# Mutational Analysis of an Antibody Fv Designed Against a Winged Helix Regulator

The target was a winged helix family transcriptional regulator from Burkholderiales.

Target sequence: MTDGALKVDFENQRVTVDGRPVDLTPLEWRVVERLAHESGRAVARSEIAQLIGGDAGAASDNAVAVHLYNLRRKLGRHAIETIRGRGFRIRL

Starting Fv, with heavy (HC) and light (LC) chains each numbered sequentially: VH: EVQLVQSGAEVKKPGESLKISCKGSGYSFSKYYIGWVRQMPGKGLEWMGIIDPSTSDTRYSPSFQGQVTISADKSITTAYLQWSSLKASDTAMYYCARINFTEFSPLFDLWGQGTLVTVSS VL: DIVMTQTPLSSPVTLGQPASISCRSSQSLQEEDNIYSLSWLQQRPGQPPRLLIYEASNRASGVPDRFSGSGAGTDFTLKISRVEAEDVGVYYCMQDYDFPITFGGGTKVEIK

The predicted pose of the binder on its target:
């Protein structure tokens, strides 16, 4: 969906939607950064879980779901697609 | 058995403080959010807010922001709802519920039995 | 806030007959194709609410198949194909598309 033009600035660690800055937590930024780096390709749920969990090991399915829920609210409902059987993909 | 057990009914006067509890058992407490829902006598349901017990991150409904405090102690698998100064209009049944998030929805899939709070002069 | 409007307010039903409850939201609840942020709860007399349906049409664990949910966009329906005595209570729709989470006003199902 292009009506919420999502832009990712890797150097400055910033995200805008329709030119407006979006406040992301550090973990939300890491998830967006990882998805944006693979632009056009799905990132596996297990990889997102490891990213969120960090040194503590893979985050639970519930924690992954919460991060995606919050990100969709901040970035737009269609900004992150679920690719059945593959994982998640960001729409840039 | 997987359950949420809430503290007993309370009879209070306006201006008094109150902290009610919701103890989870039979599941990994810190892996799920806990939500609080109010039901005024003879009325419908109102969402008050949610908490992640693992981080203590909370989100309140605007109607309840600043009116109550939601907290959790994951070491004893318990969530709390707290008032610093009760009003007669706080008279209601209060439910806690476990929230199992899908990537699209918070599912309130397990409910406590409710705590009746009566506030009268 | 998203306003949830339920009809009817009360639904007296003969045992074994169907019941149908409507819920309308003030805006679309669509998350993805065929995924809607709409749940149905049942509250039997003197009991806490119980999750029946999530994402408009999925039955929660342990919910009998006589309960079904349907709908899209802003219009949703809960159907009970054959009402049983244990189905007496108040039914609520709930949206979680946006915070705050909001509920419909409830529909009382009762045996006539």
């Amino acid at each position: 969906m292009t009506d919420g033009a999502l832009k990712v600035d890797f150097e400055n660690q910033r995200v805008t939607v329709d030119g407006r800055p979006v406040d992301l937590t550090p973990l939300e930024w890491r998830v967006v950064e990882r998805l944006a780096h693979e632009s056009g390709r799905a990132v596996a749920r297990s990889e997102i879980a490891q990213l969120i969990g960090g040194d503590a090991g893979a985050a639970s399915d519930n924690a992954v779901a919460v991060h995606l829920y919050n990100l969709r609210r901040k970035l737009g409902r269609h900004a992150i697609e679920t690719i059945r059987g593959r994982g998640f993909r960001i729409r840039l | 058995e997987v359950q949420l057990v809430q503290s007993g009914a309370e009879v209070k006067k306006p201006g008094e403080s109150l902290k009610i509890s919701c103890k989870g058992s039979g599941y990994s407490f810190s892996k799920y959010y806990i939500g609080w829902v109010r039901q005024m006598p003879g009325k419908g349901l109102e969402w008050m807010g949610i908490i992640d017990p693992s981080t203590s991150d909370t989100r309140y409904s605007p109607s309840f922001q600043g009116q109550v405090t939601i907290s959790a102690d994951k070491s004893i698998t318990t969530a709390y709802l707290q008032w610093s100064s009760l009003k007669a209009s706080d008279t209601a049944m209060y439910y806690c519920a476990r929230i199992n998030f899908t990537e699209f929805s918070p599912l309130f899939d397990l409910w406590g039995q409710g705590t009746l709070v009566t506030v009268s002069s | 806030d998203i306003v949830m409007t339920q009809t009817p307010l009360s639904s007296p039903v003969t045992l074994g007959q169907p019941a149908s409850i409507s819920c309308r939201s003030s805006q679309s609840l669509q998350e993805e194709d065929n995924i809607y942020s709409l749940s149905w709860l049942q509250q039997r007399p003197g009991q806490p609410p119980r999750l029946l349906i999530y994402e408009a049409s999925n039955r929660a664990s342990g919910v009998p198949d006589r309960f079904s949910g349907s709908g899209a966009g802003t219009d949703f329906t809960l159907k009970i194909s054959r009402v049983e005595a244990e189905d007496v209570g108040v039914y609520y729709c709930m949206q979680d598309y946006d915070f705050p989470i909001t509920f419909g006003g409830g529909t009382k199902v009762e045996i006539k």

All structures and binding outcomes described here were computed, and none was measured experimentally.

## 1. HC Glu103→Asp, HC Phe104→Ile and LC Phe99→Ala

With these mutations, predicted affinity decreased relative to the starting design, which remained the template. In CDR-H3, HC Glu103 had formed a salt bridge with target Arg72 and a hydrogen bond to target Thr82, while HC Phe104 lay against Arg72. LC Phe99 had rested on target Tyr69. The variant could not be placed reliably on the target, so its new contacts were unknown.

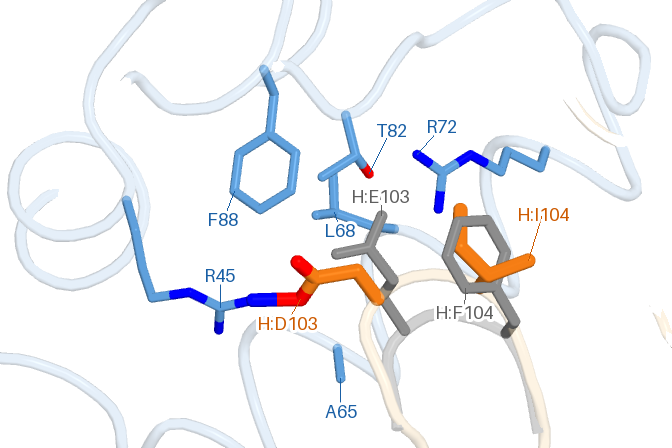
HC Glu103→Asp and HC Phe104→Ile, with old side chains in gray, new ones in orange and target residues, including Arg45, Arg72 and Thr82, in blue. Here and below, any dashes link polar atoms that lie close in one sampled model; the text follows the consensus of the predictions, so the two can differ.

## 2. HC Tyr33→Glu and HC Phe104→Ser

Once this pair was in the sequence, modelled affinity was lower. The mutations removed aromatic rings that had covered target Val66 (HC Tyr33, in CDR-H1) and target Arg72 (HC Phe104). Smaller polar side chains would plausibly bury less of this surface, although no dependable structure was obtained.

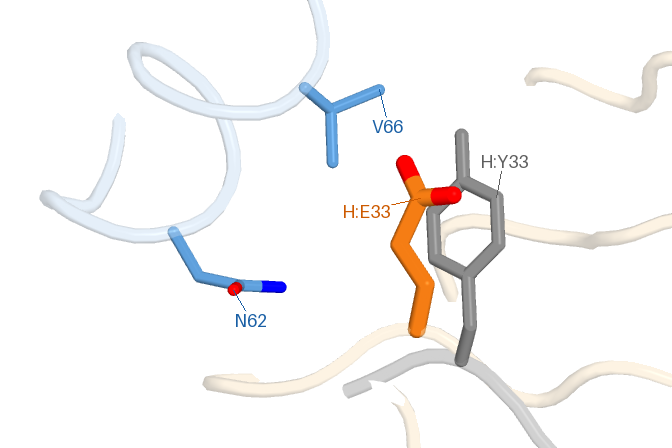
HC Tyr33→Glu beside target Asn62 and Val66.

## 3. HC Tyr32→Ile, HC Ser105→Asp and LC Asp96→Tyr

This combination was expected to weaken the complex. HC Tyr32 and HC Ser105 had only grazed target Asn62 and Tyr69, respectively, while LC Asp96 in CDR-L3 had made a backbone hydrogen bond to Tyr69. The variant's binding mode was uncertain, and these modest contacts did not explain the loss.

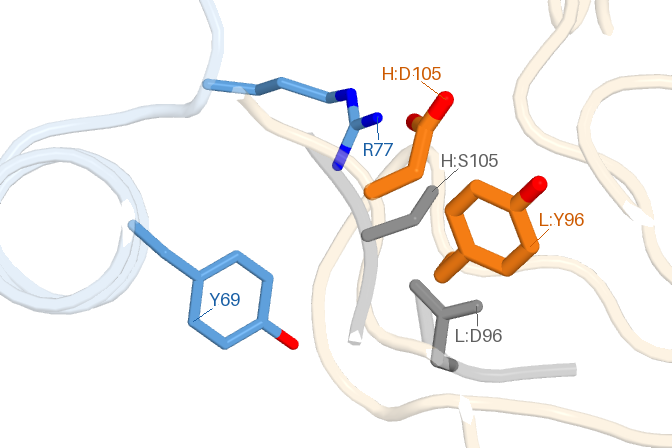
LC Asp96→Tyr and HC Ser105→Asp with target Tyr69 and Arg77.

## 4. HC Tyr32→Leu, HC Ser105→Tyr and LC Asp98→Ser

Predicted affinity fell relative to the template. Both HC positions had been marginal contacts, but LC Asp98 in CDR-L3 had formed a salt bridge with target Arg77, which neutral serine cannot reproduce. The lost charge was a possible cause, though the model was too uncertain to exclude the HC mutations.

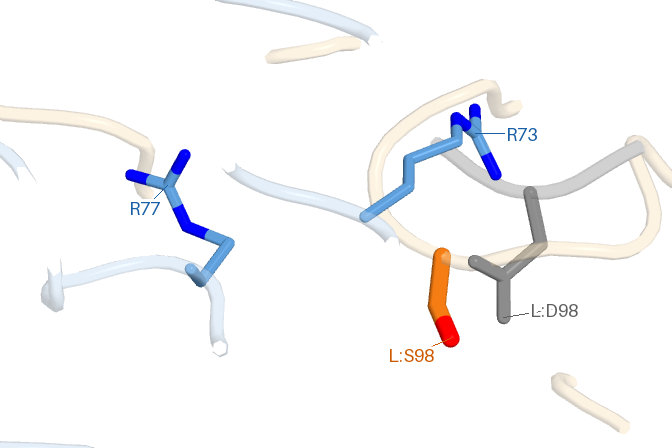
LC Asp98→Ser near target Arg73 and Arg77.

## 5. HC Tyr33→Lys and LC Glu32→Gln

With both mutations in place, computed affinity was higher, and the variant became the template. LC Glu32 in CDR-L1 had only skimmed target Arg72, Arg77, His78 and Ile80. Glutamine instead settled against target Glu81 and Thr82 and hydrogen-bonded to the Thr82 backbone. Its neutral amide can donate a hydrogen bond and probably tolerated the acidic Glu81 better than a carboxylate would.

HC Lys33 gave up the tyrosine's packing on target Val66 and scarcely reached target Asn70. Elsewhere, LC Tyr97 gained a hydrogen bond to target Arg77, while LC Asp96 lost its backbone bond to target Tyr69. The contacts suggested that the glutamine was helpful, but neither mutation was tested alone.

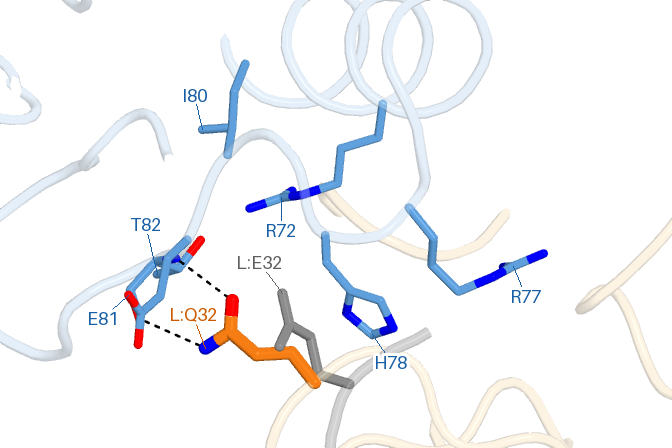
LC Glu32→Gln among target Arg77, His78, Ile80, Glu81 and Thr82.

## 6. HC Glu103→Trp and HC Phe104→Tyr

These mutations were expected to weaken the complex greatly. In the new template, HC Glu103 formed salt bridges with target Arg45 and Arg72, fitted against target Leu68, Thr82 and Phe88, and hydrogen-bonded to Thr82. HC Phe104 still lay on Arg72. No reliable complex emerged, but a bulky, uncharged indole seemed poorly suited to a site flanked by arginines.

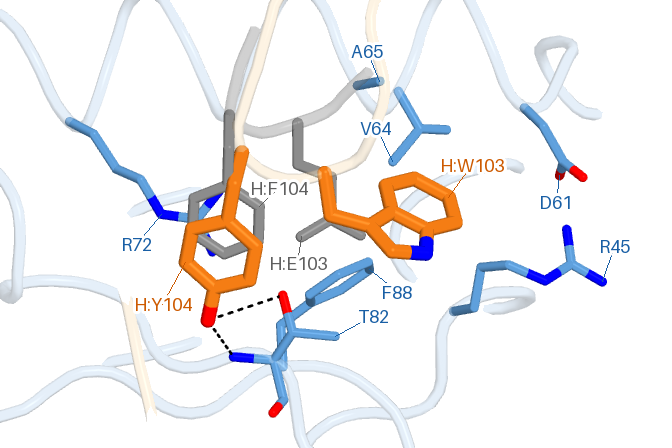
HC Glu103→Trp and HC Phe104→Tyr with target Arg45, Arg72, Thr82 and Phe88.

## 7. HC Phe104→Tyr and LC Glu31→Asp

Predicted affinity decreased sharply relative to the template. One mutation added a hydroxyl to the ring lying on target Arg72, and the other shortened the CDR-L1 acid paired with target Arg77. Both were chemically conservative, suggesting tight geometric requirements at one or both sites, although the variant's own geometry was unresolved.

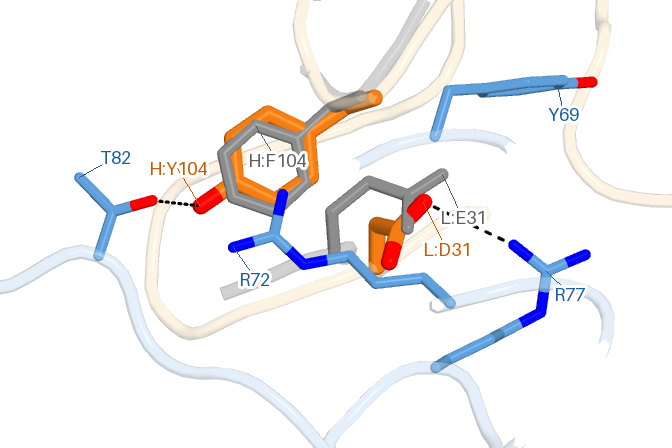
HC Phe104→Tyr and LC Glu31→Asp with target Tyr69, Arg72, Arg77 and Thr82.

## 8. HC Glu103→Tyr and LC Asp98→Ser

Once these mutations were introduced, modelled affinity was lower. They removed the carboxylates that had engaged target Arg45 and Arg72 (HC Glu103) and target Arg77 (LC Asp98). The new side chains could not be located with confidence, but poorer charge complementarity with this basic surface was a reasonable inference.

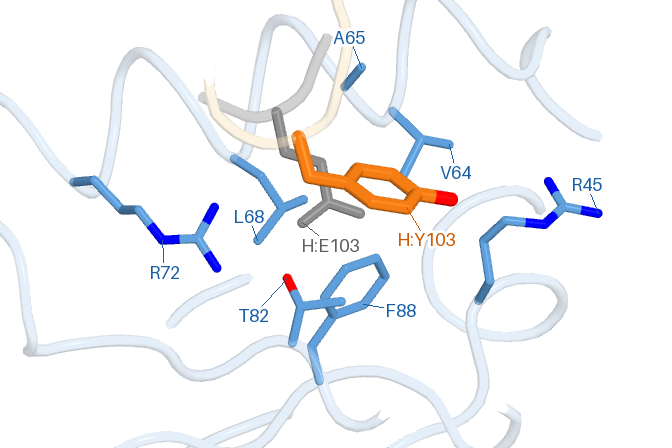
HC Glu103→Tyr among target Arg45, Leu68, Arg72 and Phe88.

## 9. HC Arg59→Asp, HC Glu103→Asp and LC Gln32→Asn

This set was predicted to weaken the complex substantially. HC Arg59 in CDR-H2 had made no persistent contact. The other mutations each removed a methylene, from the acid reaching target Arg45 and Arg72 and from the amide reaching the target Thr82 backbone. Without a trustworthy structure, the effects of shorter reach and charge reversal could not be separated.

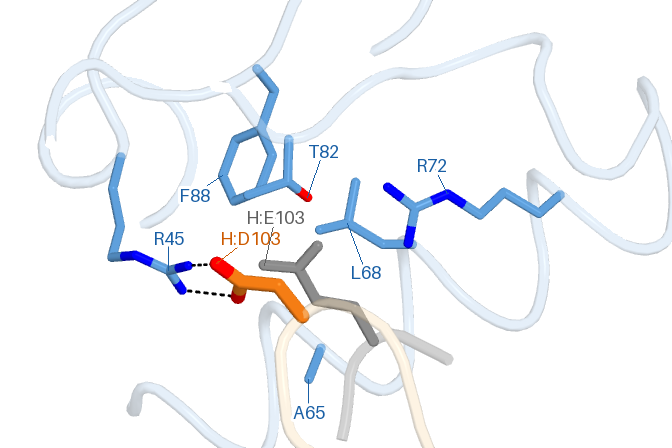
HC Glu103→Asp with target Arg45, Arg72 and Thr82.

## 10. HC Pro106→Tyr, LC Glu31→Asp and LC Gln32→His

Computed affinity dropped far below that of the template. HC Pro106 in CDR-H3 had rested on target Tyr69, LC Glu31 had paired with target Arg77, and LC Gln32 had engaged target Glu81 and Thr82. The variant's placement was uncertain. LC Glu31→Asp had also accompanied the large loss in variant 7, suggesting, without proving, that glutamate's length mattered there.

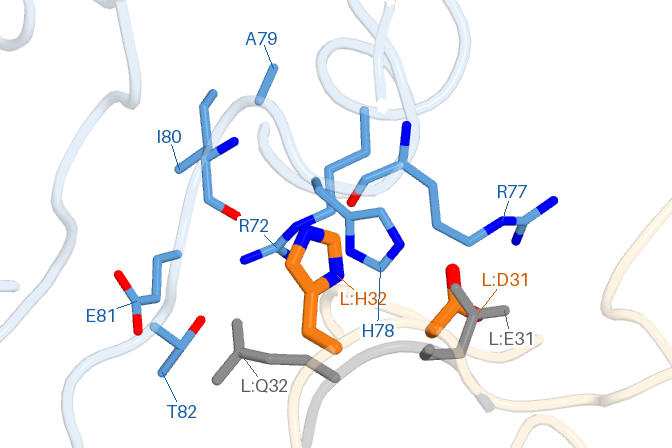
LC Gln32→His and LC Glu31→Asp, superimposed on the template's pose, near target Arg77, Glu81 and Thr82.

## 11. HC Glu103→Asp and LC Glu31→Thr

With this pair in the sequence, predicted affinity was lower. HC Asp103 kept the salt bridge to target Arg45 and the packing against target Leu68, Thr82 and Phe88. However, it lost the Thr82 hydrogen bond and held target Arg72 only through a backbone hydrogen bond. LC Thr31 exchanged the salt bridge with target Arg77 for a backbone hydrogen bond to target His78, and HC Phe104 slipped off Arg72.

New contacts from HC Tyr32, Lys33 and Phe101 to target Asn62, Asn70 and Ala65, respectively, apparently did not compensate.

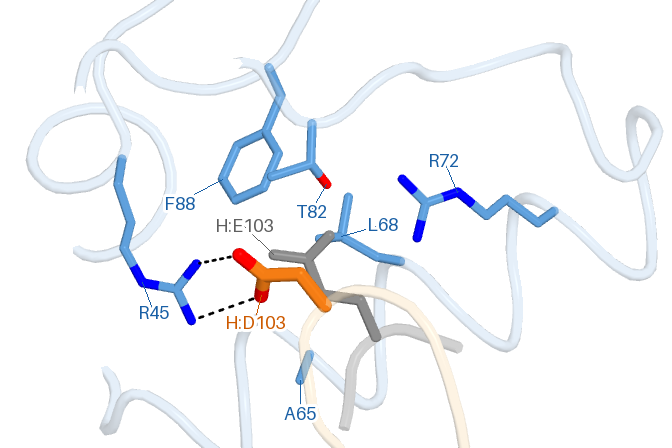
HC Glu103→Asp among target Arg45, Leu68, Arg72, Thr82 and Phe88.

## 12. HC Arg59→Lys and HC Phe104→Leu

These mutations were expected to weaken the complex markedly. HC position 59 kept its charge and had lacked a stable contact, so suspicion fell on the loss of the HC Phe104 ring. A flat aromatic face may suit target Arg72 better than a branched aliphatic group, though no credible binding mode was available to confirm this.

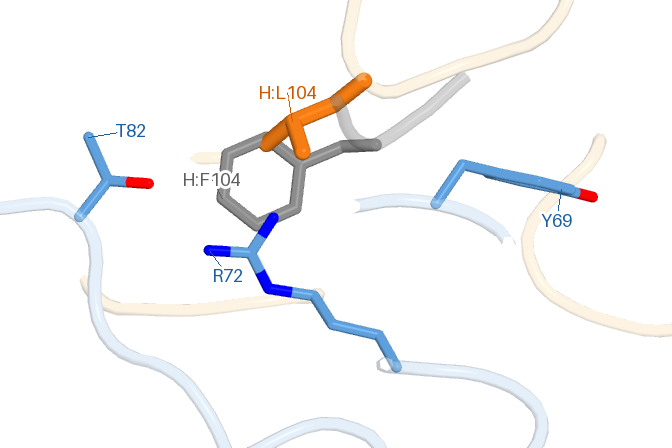
HC Phe104→Leu, superimposed on the template's pose, with target Tyr69, Arg72 and Thr82.

## 13. HC Lys31→Glu, HC Lys33→Tyr and LC Phe99→Leu

Predicted affinity increased relative to the template, and all three mutations were carried forward. In CDR-H1, HC Lys31 had only brushed target Asn62, whereas glutamate hydrogen-bonded to target Ser60 and made a backbone hydrogen bond to Asn62. The restored HC Tyr33 again covered target Val66 and hydrogen-bonded to target Asn70, which lysine had hardly reached. HC Tyr32 and HC Phe101 also gained packing on target Asn62 and Ala65, respectively.

LC Phe99 had no steady contact in the template, and leucine only grazed target Tyr69 and Arg73. The gain therefore probably reflected a closer HC fit along the target helix.

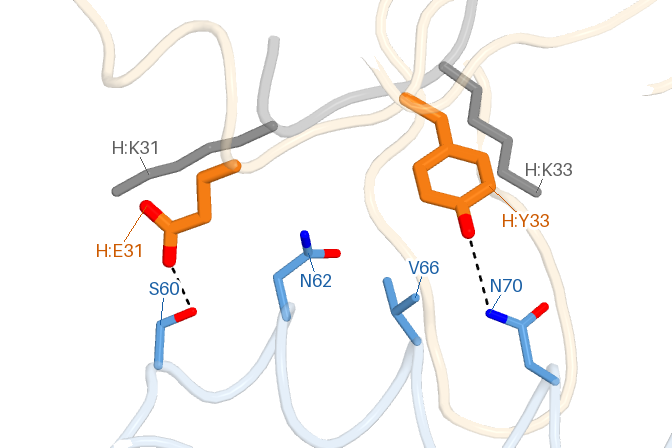
HC Lys31→Glu and HC Lys33→Tyr with target Ser60, Asn62, Val66 and Asn70.

## 14. HC Glu103→Asp and HC Pro106→Met

Once both were introduced, modelled affinity was higher, and this variant became the template. HC Asp103 retained the salt bridge to target Arg45, the backbone hydrogen bond to target Arg72 and packing on target Leu68, and it also met target Phe88. It gave up glutamate's other contacts, including the Arg72 salt bridge and the hydrogen bond to target Thr82. HC Met106 lay on target Tyr69 as proline had, while HC Phe104 gained packing on Thr82.

Because aspartate had also appeared in three unfavorable variants, its value seemed to depend on context. Replacing the rigid proline with flexible methionine may have let CDR-H3 settle around the shorter acid.

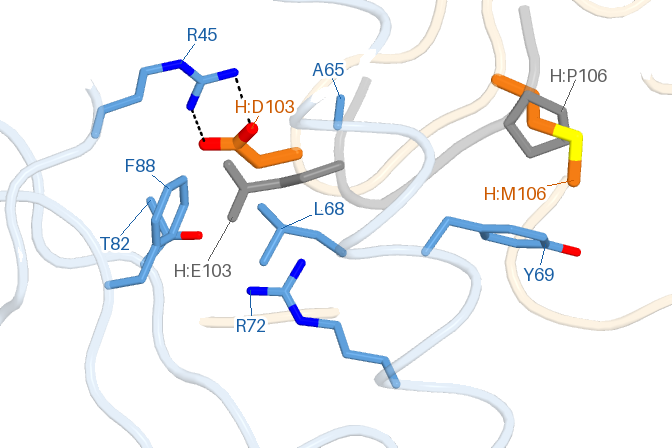
HC Glu103→Asp and HC Pro106→Met with target Arg45, Leu68, Tyr69, Arg72 and Phe88.

## 15. HC Asn100→Leu, HC Asp109→Glu and LC Ala60→Phe

This combination was expected to strengthen the complex and became the template. In CDR-H3, HC Asn100 had made only glancing contact with target Asn62, whereas leucine packed against it, plausibly burying more surface. HC position 109 (CDR-H3) and LC position 60 (CDR-L2) had no lasting target contact before or after, so the contacts could not explain any contribution they made.

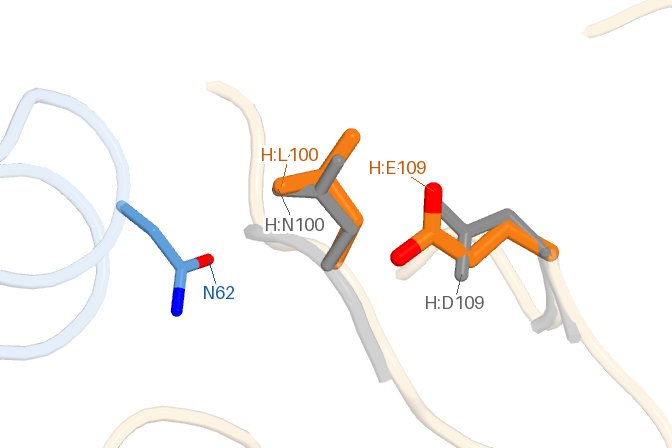
HC Asn100→Leu and HC Asp109→Glu with target Asn62.

## 16. HC Glu31→Ser, HC Tyr32→Asn and LC Tyr97→Leu

Predicted affinity decreased steeply relative to the template. HC Ser31 kept the backbone hydrogen bond to target Asn62 but lost the bond to target Ser60, and HC Asn32 merely skimmed Asn62, where tyrosine had packed. LC Leu97 in CDR-L3 still lay against target Arg77, but traded tyrosine's hydrogen bonding with it for a backbone bond to target Arg73. The salt bridge from LC Glu31 to Arg77 also disappeared, as did HC Asp103 packing on target Leu68, suggesting that the loosening spread beyond the mutated sites.

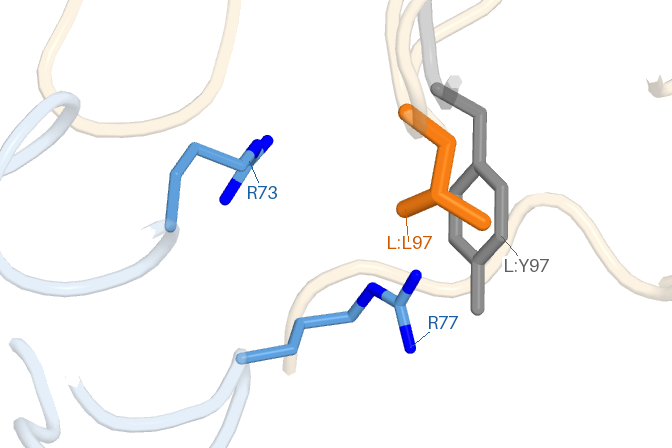
LC Tyr97→Leu beside target Arg73 and Arg77.

## The resulting design and the target's preferences

Variant 15 was the best design, with predicted binding far better than at the start. It carried HC Lys31→Glu, Asn100→Leu, Glu103→Asp, Pro106→Met and Asp109→Glu, together with LC Glu32→Gln, Ala60→Phe and Phe99→Leu, and its interface was modelled with confidence.

Final sequence: VH: EVQLVQSGAEVKKPGESLKISCKGSGYSFSEYYIGWVRQMPGKGLEWMGIIDPSTSDTRYSPSFQGQVTISADKSITTAYLQWSSLKASDTAMYYCARILFTDFSMLFELWGQGTLVTVSS VL: DIVMTQTPLSSPVTLGQPASISCRSSQSLQEQDNIYSLSWLQQRPGQPPRLLIYEASNRFSGVPDRFSGSGAGTDFTLKISRVEAEDVGVYYCMQDYDLPITFGGGTKVEIK

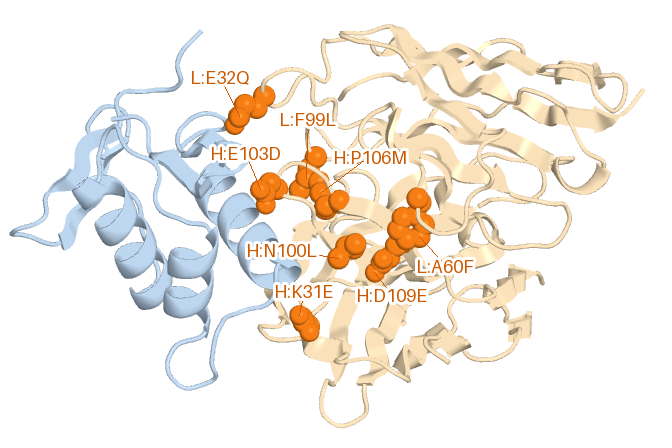
The final complex, with the target in pale blue, the binder in pale orange and side chains that differ from the start as orange spheres.

Since mutations were always combined, preferences at single positions remained inferences. The predictions favored acids facing the target's arginines: aspartate or glutamate at HC 103 for Arg45, and LC Glu31 and LC Asp98 for Arg77, supported by LC Tyr97. They favored aromatic and hydrophobic cover of the target helix from Asn62 to Arg72, supplied by HC Tyr32, Tyr33, Leu100, Phe101, Phe104 and Met106. They also favored hydrogen-bonding partners on either side, with HC Glu31 at target Ser60 and the neutral LC Gln32 at the target Thr82 backbone.

The predictions argued against aromatics at HC 103, shortening LC Glu31 or LC Gln32, and removing the charges or hydrogen bonds around target Arg77. They also disfavored replacing HC Phe104, since every variant that did so, even with tyrosine, had lower predicted affinity.